The starting design is a nanobody (VHH) of 117 residues that sits against a patch of helices and loops on its target, an anti-sigma factor antagonist from Bacteroidota. The target sequence may be a single domain of that protein.

Target: MQIEQLPNGEKEHLRLSLRGELDALTAPKLYEEISRLVQERPGLQKITLHCRDLVYLSSAGAGILLMCMDNFAPKGITLELAEVQPEVYNILDLLGLTKLMSVSHA

Starting design: QVQLVESGGGLVQSGDSLRLSCTASGRSISNLFFGWYRQAPGKRRELVADIINPDYPNYADSVKGRFTISRDNTKDTVYLQMNSLKPEDTAVYYCNAFSISEKKFYWGKGTQVTVSS

In silico complex, binder last:
Amino acid sequence: MQIEQLPNGEKEHLRLSLRGELDALTAPKLYEEISRLVQERPGLQKITLHCRDLVYLSSAGAGILLMCMDNFAPKGITLELAEVQPEVYNILDLLGLTKLMSVSHA
Amino acid sequence: QVQLVESGGGLVQSGDSLRLSCTASGRSISNLFFGWYRQAPGKRRELVADIINPDYPNYADSVKGRFTISRDNTKDTVYLQMNSLKPEDTAVYYCNAFSISEKKFYWGKGTQVTVSS
Repeated sequence: MQIEQLPNGEKEHLRLSLRGELDALTAPKLYEEISRLVQERPGLQKITLHCRDLVYLSSAGAGILLMCMDNFAPKGITLELAEVQPEVYNILDLLGLTKLMSVSHA
Repeated sequence: QVQLVESGGGLVQSGDSLRLSCTASGRSISNLFFGWYRQAPGKRRELVADIINPDYPNYADSVKGRFTISRDNTKDTVYLQMNSLKPEDTAVYYCNAFSISEKKFYWGKGTQVTVSS
């Protein structure tokens, strides 16, 4: 899985592009990278994960997204998923994540 | 703490079947998310099967139609039924579990599957 920070001019909004598969092999690296970026950015208010090229989500991957949400909400940071493919959306919906965070379709 | 122990690997012929088991200890399997992974010699570890709930198993394309993941909550055990085995399925198979409450991944030590032509 590849994680790329997308350019923008706002310090309060972090945009990341996810490519490939989010599963038990890739999820720890995603968590570490997001956590590092959060620590480096005082005043961060929103993180958007652009999932246009995220083609697979396992239960472990969904678990990491829940963990990110749980750790960031006390810091005033909202997590959202954008451009989510139908297969990944269905997994998120099945696990109830679409009720807990903003998830938009591709 | 969760410990995962795989069993059921072995040496078989092409076309044979094997059933792998992964038994969790230290907590109920019903509170964990499980998957099976494998690593062939000289290759990266890859996803084989994942089970979100009984109605939504998921499989790598290379094993669809041949492998079935299931779980038995009364035994804290997750299974991988592997039918029509091919030499390409030769690998160490690993059980993985994720605990949301502990925010931890657990891996088994693996079980070897060898399929001779």

All structures and outcomes are computed, so any shift in binding is a prediction and not a measurement. Numbering runs sequentially along each chain and follows no antibody scheme. Each mutant is made from, and compared with, the best design so far, called the template.

The nanobody uses its framework as well as its CDRs. Framework residues Tyr37, Arg45 and Trp107 gather around the target's Ala24–Leu25 loop, with Tyr37 hydrogen bonding to the Ala24 backbone, and Leu47 rests on target Tyr56. In CDR2, Asp50 hydrogen bonds to target Ser59, Asn58 does the same to target Tyr56, and Ile52 and the binder's own Tyr56 meet the hydrophobic patch of target Ile91, Leu94 and Leu95. Phe33 of CDR1 lies beside them. In CDR3, Phe98, Lys103 and Phe105 follow the target helix from Ala60 to Asn71, with Phe105 also reaching Ala24, Ala27 and Pro28.

For p.Tyr56Gly, the prediction is weaker binding than the template's. In the template, this CDR2 tyrosine lays its ring against target Leu94. Glycine has no side chain to cover the leucine and also makes the backbone more flexible, and either effect could be responsible. The mutant cannot be placed reliably on the target, so its contacts are unknown.

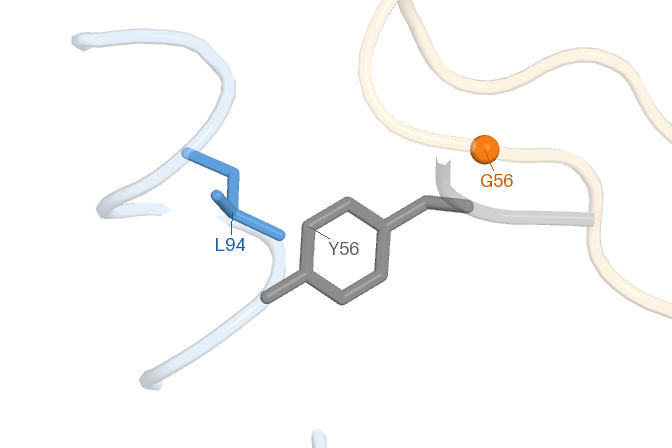
The p.Tyr56Gly change beside target Leu94, with the old side chain in gray, the new residue in orange and target residues in blue. Dashes in these pictures mark polar contacts in a single prediction; a bond that most other predictions lack is treated as absent in the text.

Against the template, p.Phe33Leu is computed to be equivalent. Binder Phe33 touches target Ser59 and Leu95, whereas the smaller leucine reaches only Ser59. Elsewhere, the salt bridge from binder Lys103 to target Asp70 disappears. Neither loss appears costly, which suggests that position 33 can manage with a hydrophobic side chain that has no ring. The template is kept.

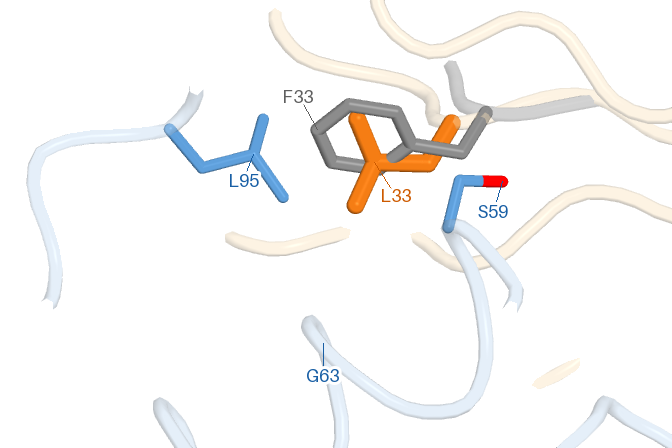
The p.Phe33Leu change with target Ser59, Gly63 and Leu95.

The p.Tyr56Phe + p.Lys103Gln mutant is predicted to bind about as well as the template and does not replace it. Phenylalanine at binder position 56 keeps the contact with target Leu94, so the tyrosine hydroxyl seems dispensable. In CDR3, Gln103 stays against target Met67 but lacks the lysine's salt bridge to Asp70 and hydrogen bond to Asn71, while binder Phe98 gains a contact with Met67. The changes may each be neutral, or they may offset one another.

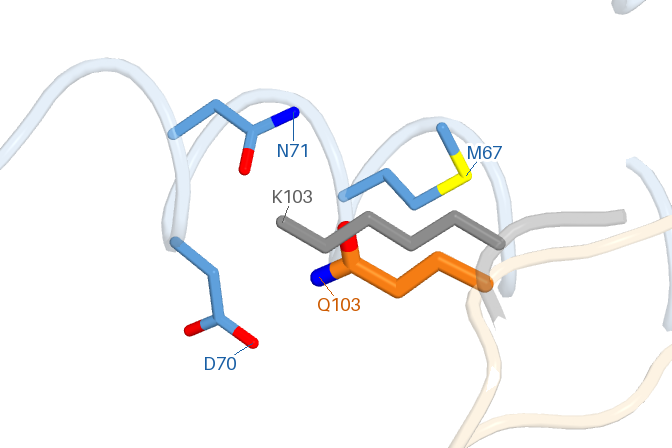
The p.Lys103Gln change with target Met67, Asp70 and Asn71.

With p.Tyr56Arg, modelled binding is weaker, and no dependable pose emerges. Arginine is large, but it puts a flexible, charged side chain where a flat ring covered target Leu94. Taken with the glycine and phenylalanine mutants, this suggests that binder position 56 needs a broad nonpolar face, which length alone does not supply.

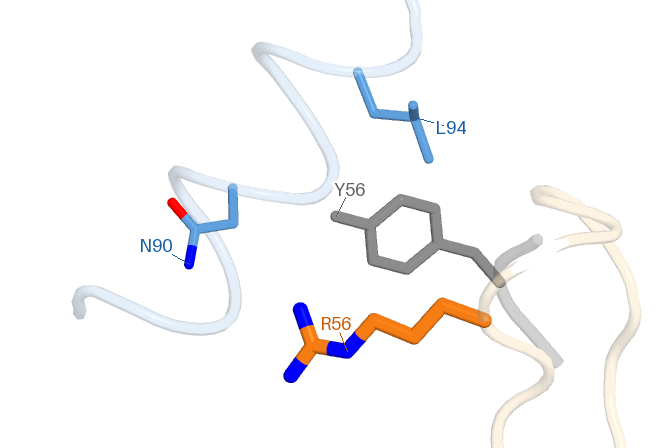
The p.Tyr56Arg mutant laid onto the template's pose, with target Asn90 and Leu94.

Relative to the template, p.Phe33His + p.Asn58Phe is predicted to be worse. The first change puts a polar ring where binder Phe33 met target Ser59 and Leu95. The second removes the amide through which binder Asn58 hydrogen bonds to target Tyr56. Both are plausible liabilities, but the mutant's placement is uncertain and the loss cannot be assigned to either one.

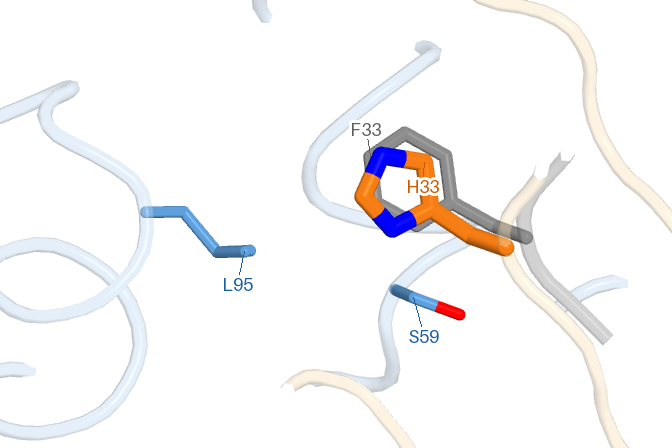
The p.Phe33His change with target Ser59 and Leu95.

The p.Ile52Glu mutant is expected to bind far worse than the template. Binder Ile52, in CDR2, fits against target Ser59, Ile91 and Leu95, a largely hydrophobic setting. A carboxylate there would have to shed water with no positive partner among those residues. That is a likely reason for the large loss, although there is no trustworthy pose in which to check it.

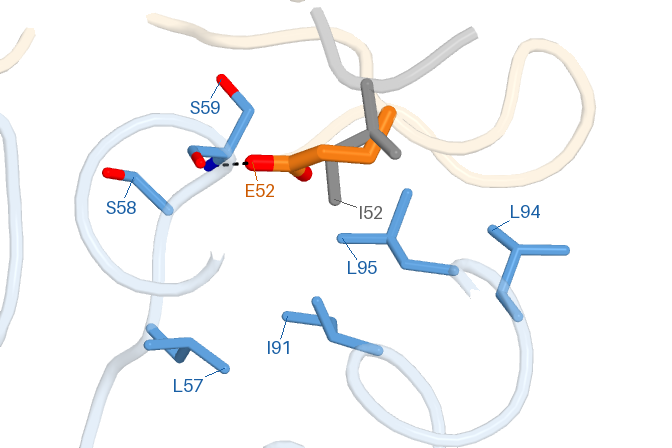
The p.Ile52Glu change with target residues including Ser59, Ile91, Leu94 and Leu95.

For p.Ile52His, the computed result is weaker binding, again without a settled placement. Histidine is mostly uncharged, which may be why it costs less than glutamate. Its flat, polar ring is still a poor substitute for a branched aliphatic group next to target Ile91 and Leu95. Both mutants point to a need for nonpolar character at binder position 52.

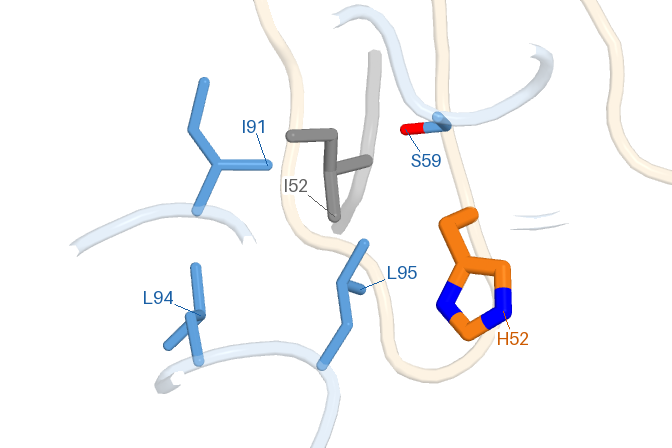
The p.Ile52His change with target Ser59, Ile91, Leu94 and Leu95.

Compared with the template, p.Asp50Arg is predicted to be far worse. Binder Asp50 lies against target Ser58 and hydrogen bonds to both the backbone and the side chain of Ser59, near the start of a helix. A short carboxylate suits such a site, where backbone NH groups are often left unpaired. Arginine reverses the charge, offers donors in place of acceptors and needs much more room. Any of these could matter, and the mutant yields no reliable pose to distinguish them.

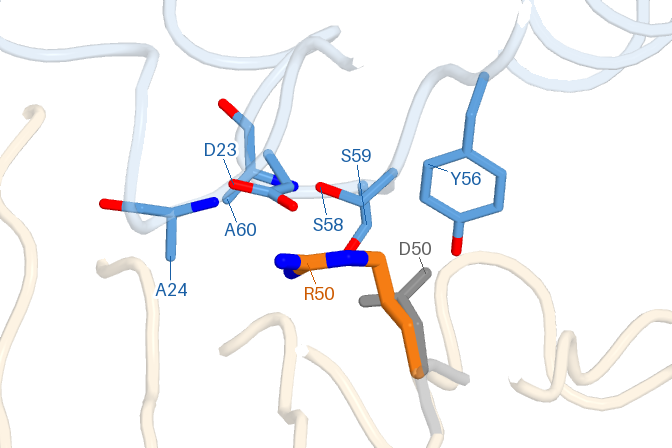
The p.Asp50Arg mutant laid onto the template's pose, with target residues including Ser58, Ser59 and Ala60.

The p.Asn58Gln mutant is predicted to bind far better and becomes the template. Like the asparagine, binder Gln58 touches and hydrogen bonds to target Tyr56. It also hydrogen bonds to the backbone of target Leu57 and reaches Ile91, which binder Tyr56 now contacts too. The extra methylene apparently carries the same amide far enough to find a backbone partner without giving up the existing one.

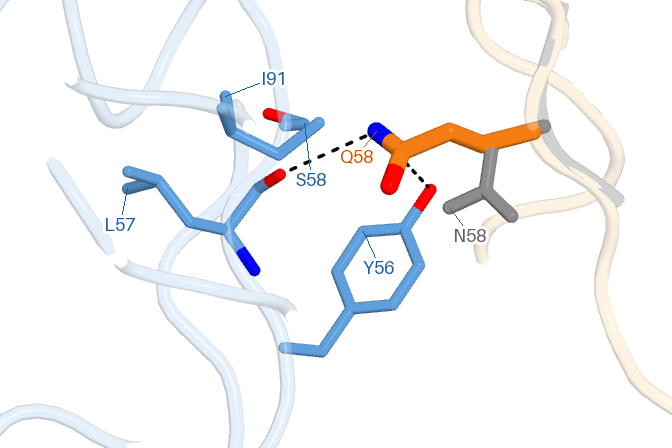
The p.Asn58Gln change with target Tyr56, Leu57, Ser58 and Ile91.

With p.Lys103Gln alone, predicted binding is about the same, and the template stands. In this template, binder Lys103 touches target Met67 and hydrogen bonds to Asn71, but forms no salt bridge with Asp70. Glutamine reproduces both interactions. The positive charge therefore seems unnecessary, provided the side chain is long and ends in a polar group.

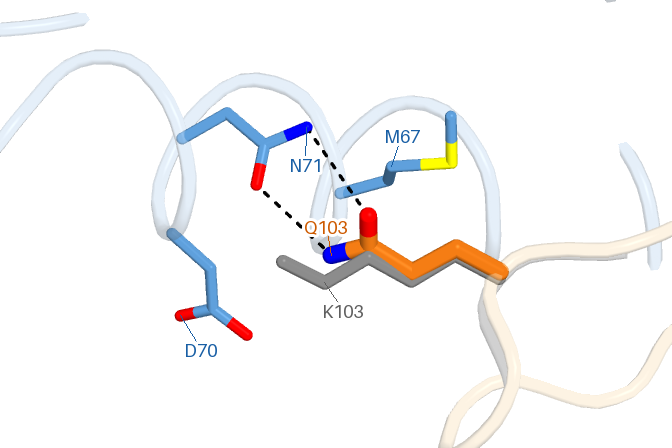
The p.Lys103Gln change with target Met67, Asp70 and Asn71.

Set against the template, p.Ile100Leu + p.Lys103Gln is computed to be better, and both changes are carried forward. In CDR3, Ile100 touches only target Leu66, while Leu100 spans Leu66 and Met67. Gln103 keeps the interactions with Met67 and Asn71, and binder Phe33 loses touch with target Leu95. Since p.Lys103Gln alone is neutral on the same template, the gain probably comes from the leucine. Its branch point lies farther from the backbone and may fit this hydrophobic helix surface better.

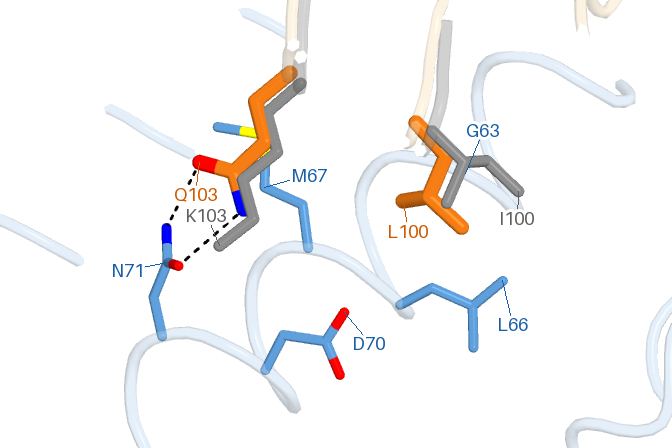
The p.Ile100Leu + p.Lys103Gln changes with target Gly63, Leu66, Met67, Asp70 and Asn71.

The p.Phe98Trp mutant is expected to bind worse than the template. Binder Phe98 lies across target Ala60, Gly63, Ile64 and Met67, where the glycine leaves a shallow hollow for a ring. Tryptophan keeps all but Met67. Elsewhere, binder Gln58 loses its hydrogen bond to target Tyr56, Asp50 sits less snugly against Ser59, and Leu100 leaves Leu66. These scattered losses suggest that the larger indole disturbs the seating of the whole nanobody.

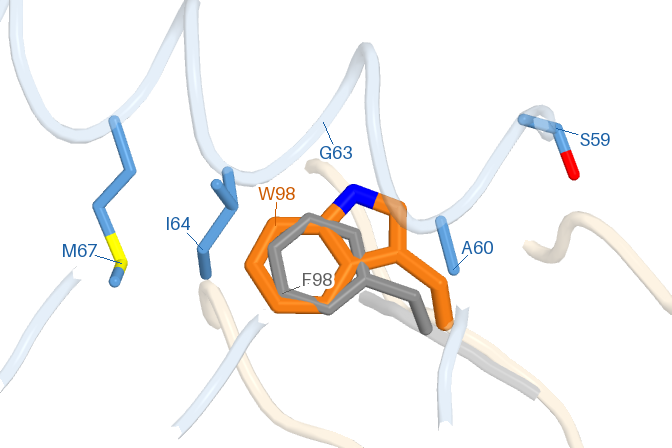
The p.Phe98Trp change with target Ser59, Ala60, Gly63, Ile64 and Met67.

For p.Phe33His alone, the prediction is weaker binding. Binder His33 touches target Ser59 just as the phenylalanine does, so the local contact does not explain the result. The losses lie elsewhere: the Gln58 hydrogen bond to target Tyr56, the close fit of Asp50 against Ser59, and the Phe98 contact with Met67. Since leucine is tolerated at position 33 in the starting design, a hydrophobic residue here may help to hold the neighbouring binder side chains in place.

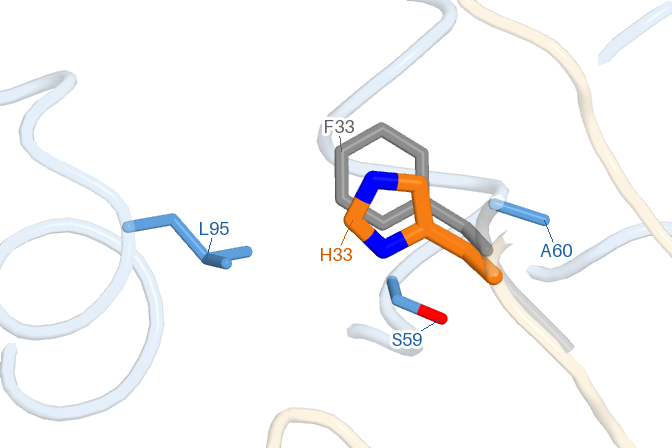
The p.Phe33His change with target Ser59, Ala60 and Leu95.

Relative to the template, p.Gln58Trp is modelled as far worse. Binder Trp58 still lies against target Tyr56 and finds a new hydrogen bond to Glu87. It gives up the hydrogen bonds to target Tyr56 and the Leu57 backbone, along with the Ile91 contact. The site appears to reward a slender amide of the proper reach, and neither added bulk nor a different polar partner makes up for it.

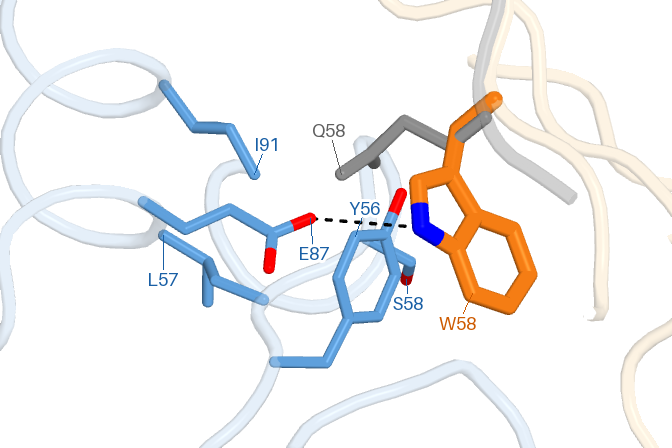
The p.Gln58Trp change with target Tyr56, Leu57, Ser58, Glu87 and Ile91.

The p.Phe34Leu mutant is predicted to bind better and becomes the template. This CDR1 position only grazes target Ser59, with either side chain, so direct contact does not account for the gain. Its neighbour, binder Phe33, now reaches target Gly63. Position 34 usually points into the core of a nanobody, and a smaller residue there may let CDR1 settle differently.

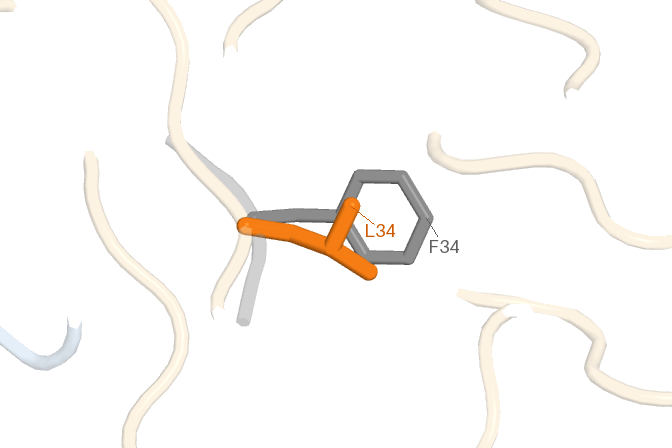
The p.Phe34Leu change, with no target residue near enough to be drawn.

With p.Gln103Val, computed binding is far weaker than the template's. Binder Val103 still touches target Met67 but cannot hydrogen bond to Asn71. Binder Phe98 also loses Met67, and Leu100 loses Leu66. Lysine and glutamine, both long and polar at the tip, serve about equally here, so the short, branched valine probably fails to hold this part of CDR3 against the helix.

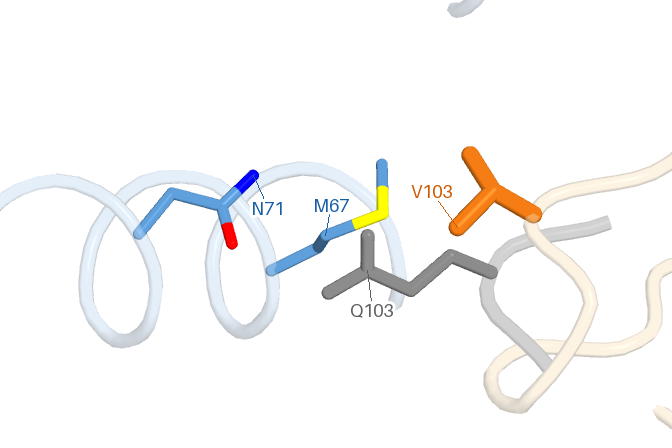
The p.Gln103Val change with target Met67 and Asn71.

Against the template, p.Pro57Ser is predicted to be better, and it is carried forward. Neither proline nor serine at this CDR2 position makes lasting contact with the target, so the contacts offer no explanation. The residue lies between binder Tyr56 and Gln58, and releasing the proline's backbone constraint may help those side chains to sit well.

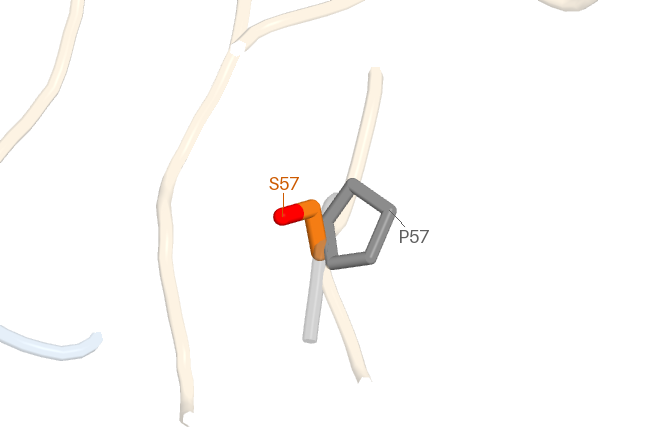
The p.Pro57Ser change, with no target residue near enough to be drawn.

The p.Phe98Tyr + p.Phe105Ile mutant is expected to bind worse than the template. Binder Tyr98 keeps target Gly63 and Ile64, adds Ala60 and a hydrogen bond to the Gly63 backbone, and loses Met67. Binder Ile105 keeps Ala24, Pro28 and Ile64 but misses Ala27 and Ala60, which the phenylalanine covered. Elsewhere, binder Phe33 regains target Leu95, Leu100 loses Met67, and the Ile51 backbone loses a hydrogen bond to Ser59. Reduced hydrophobic coverage may outweigh the new interactions, but the effects of the changes cannot be separated.

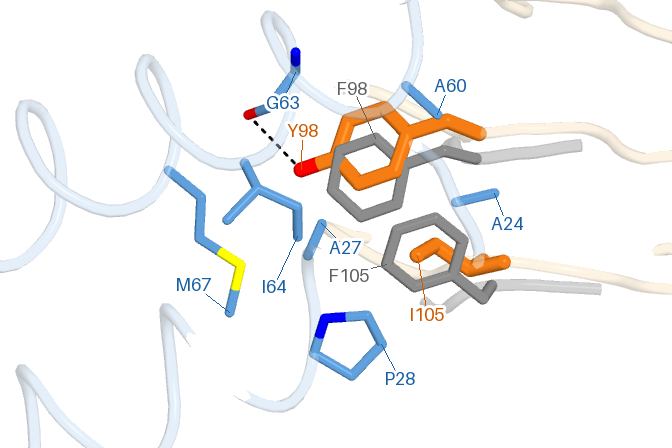
The p.Phe98Tyr + p.Phe105Ile changes with target Ala24, Ala27, Pro28, Ala60, Gly63, Ile64 and Met67.

The best design overall is p.Phe34Leu + p.Asn58Gln + p.Pro57Ser + p.Ile100Leu + p.Lys103Gln. It is predicted to bind far better than the starting design, and its interface is modelled with confidence.

Final design: QVQLVESGGGLVQSGDSLRLSCTASGRSISNLFLGWYRQAPGKRRELVADIINPDYSQYADSVKGRFTISRDNTKDTVYLQMNSLKPEDTAVYYCNAFSLSEQKFYWGKGTQVTVSS

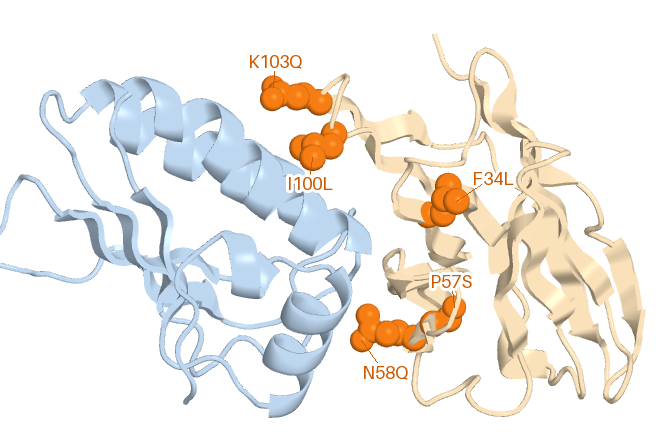
The final complex, with the target in pale blue, the binder in pale orange and the side chains that differ from the start as orange spheres.

Against this target, the predictions favor hydrophobic coverage of the helices combined with precisely placed hydrogen bonds. In CDR2, they favor aspartate at binder position 50 for target Ser59, and glutamine at 58 for target Tyr56 and the Leu57 backbone. Isoleucine at 52 and an aromatic ring at 56 cover the patch formed by target Ile91, Leu94 and Leu95. In CDR3, they favor phenylalanine at 98 over target Gly63 and Ile64, leucine at 100 against Leu66 and Met67, and a long, polar-tipped residue at 103 for Asn71, with no need for a charge. Position 33 does best when hydrophobic, and Leu34 and Ser57 seem to help indirectly. Binder Phe105 and the framework residues around target Ala24 and Leu25 complete the interface, though none is tested alone.

The predictions disfavor polar or charged residues at binder position 52, glycine or arginine at 56, histidine at 33, arginine at 50, tryptophan at 58 or 98, and valine at 103. Where the binder already fits, they reward modest adjustments of reach and shape over added bulk.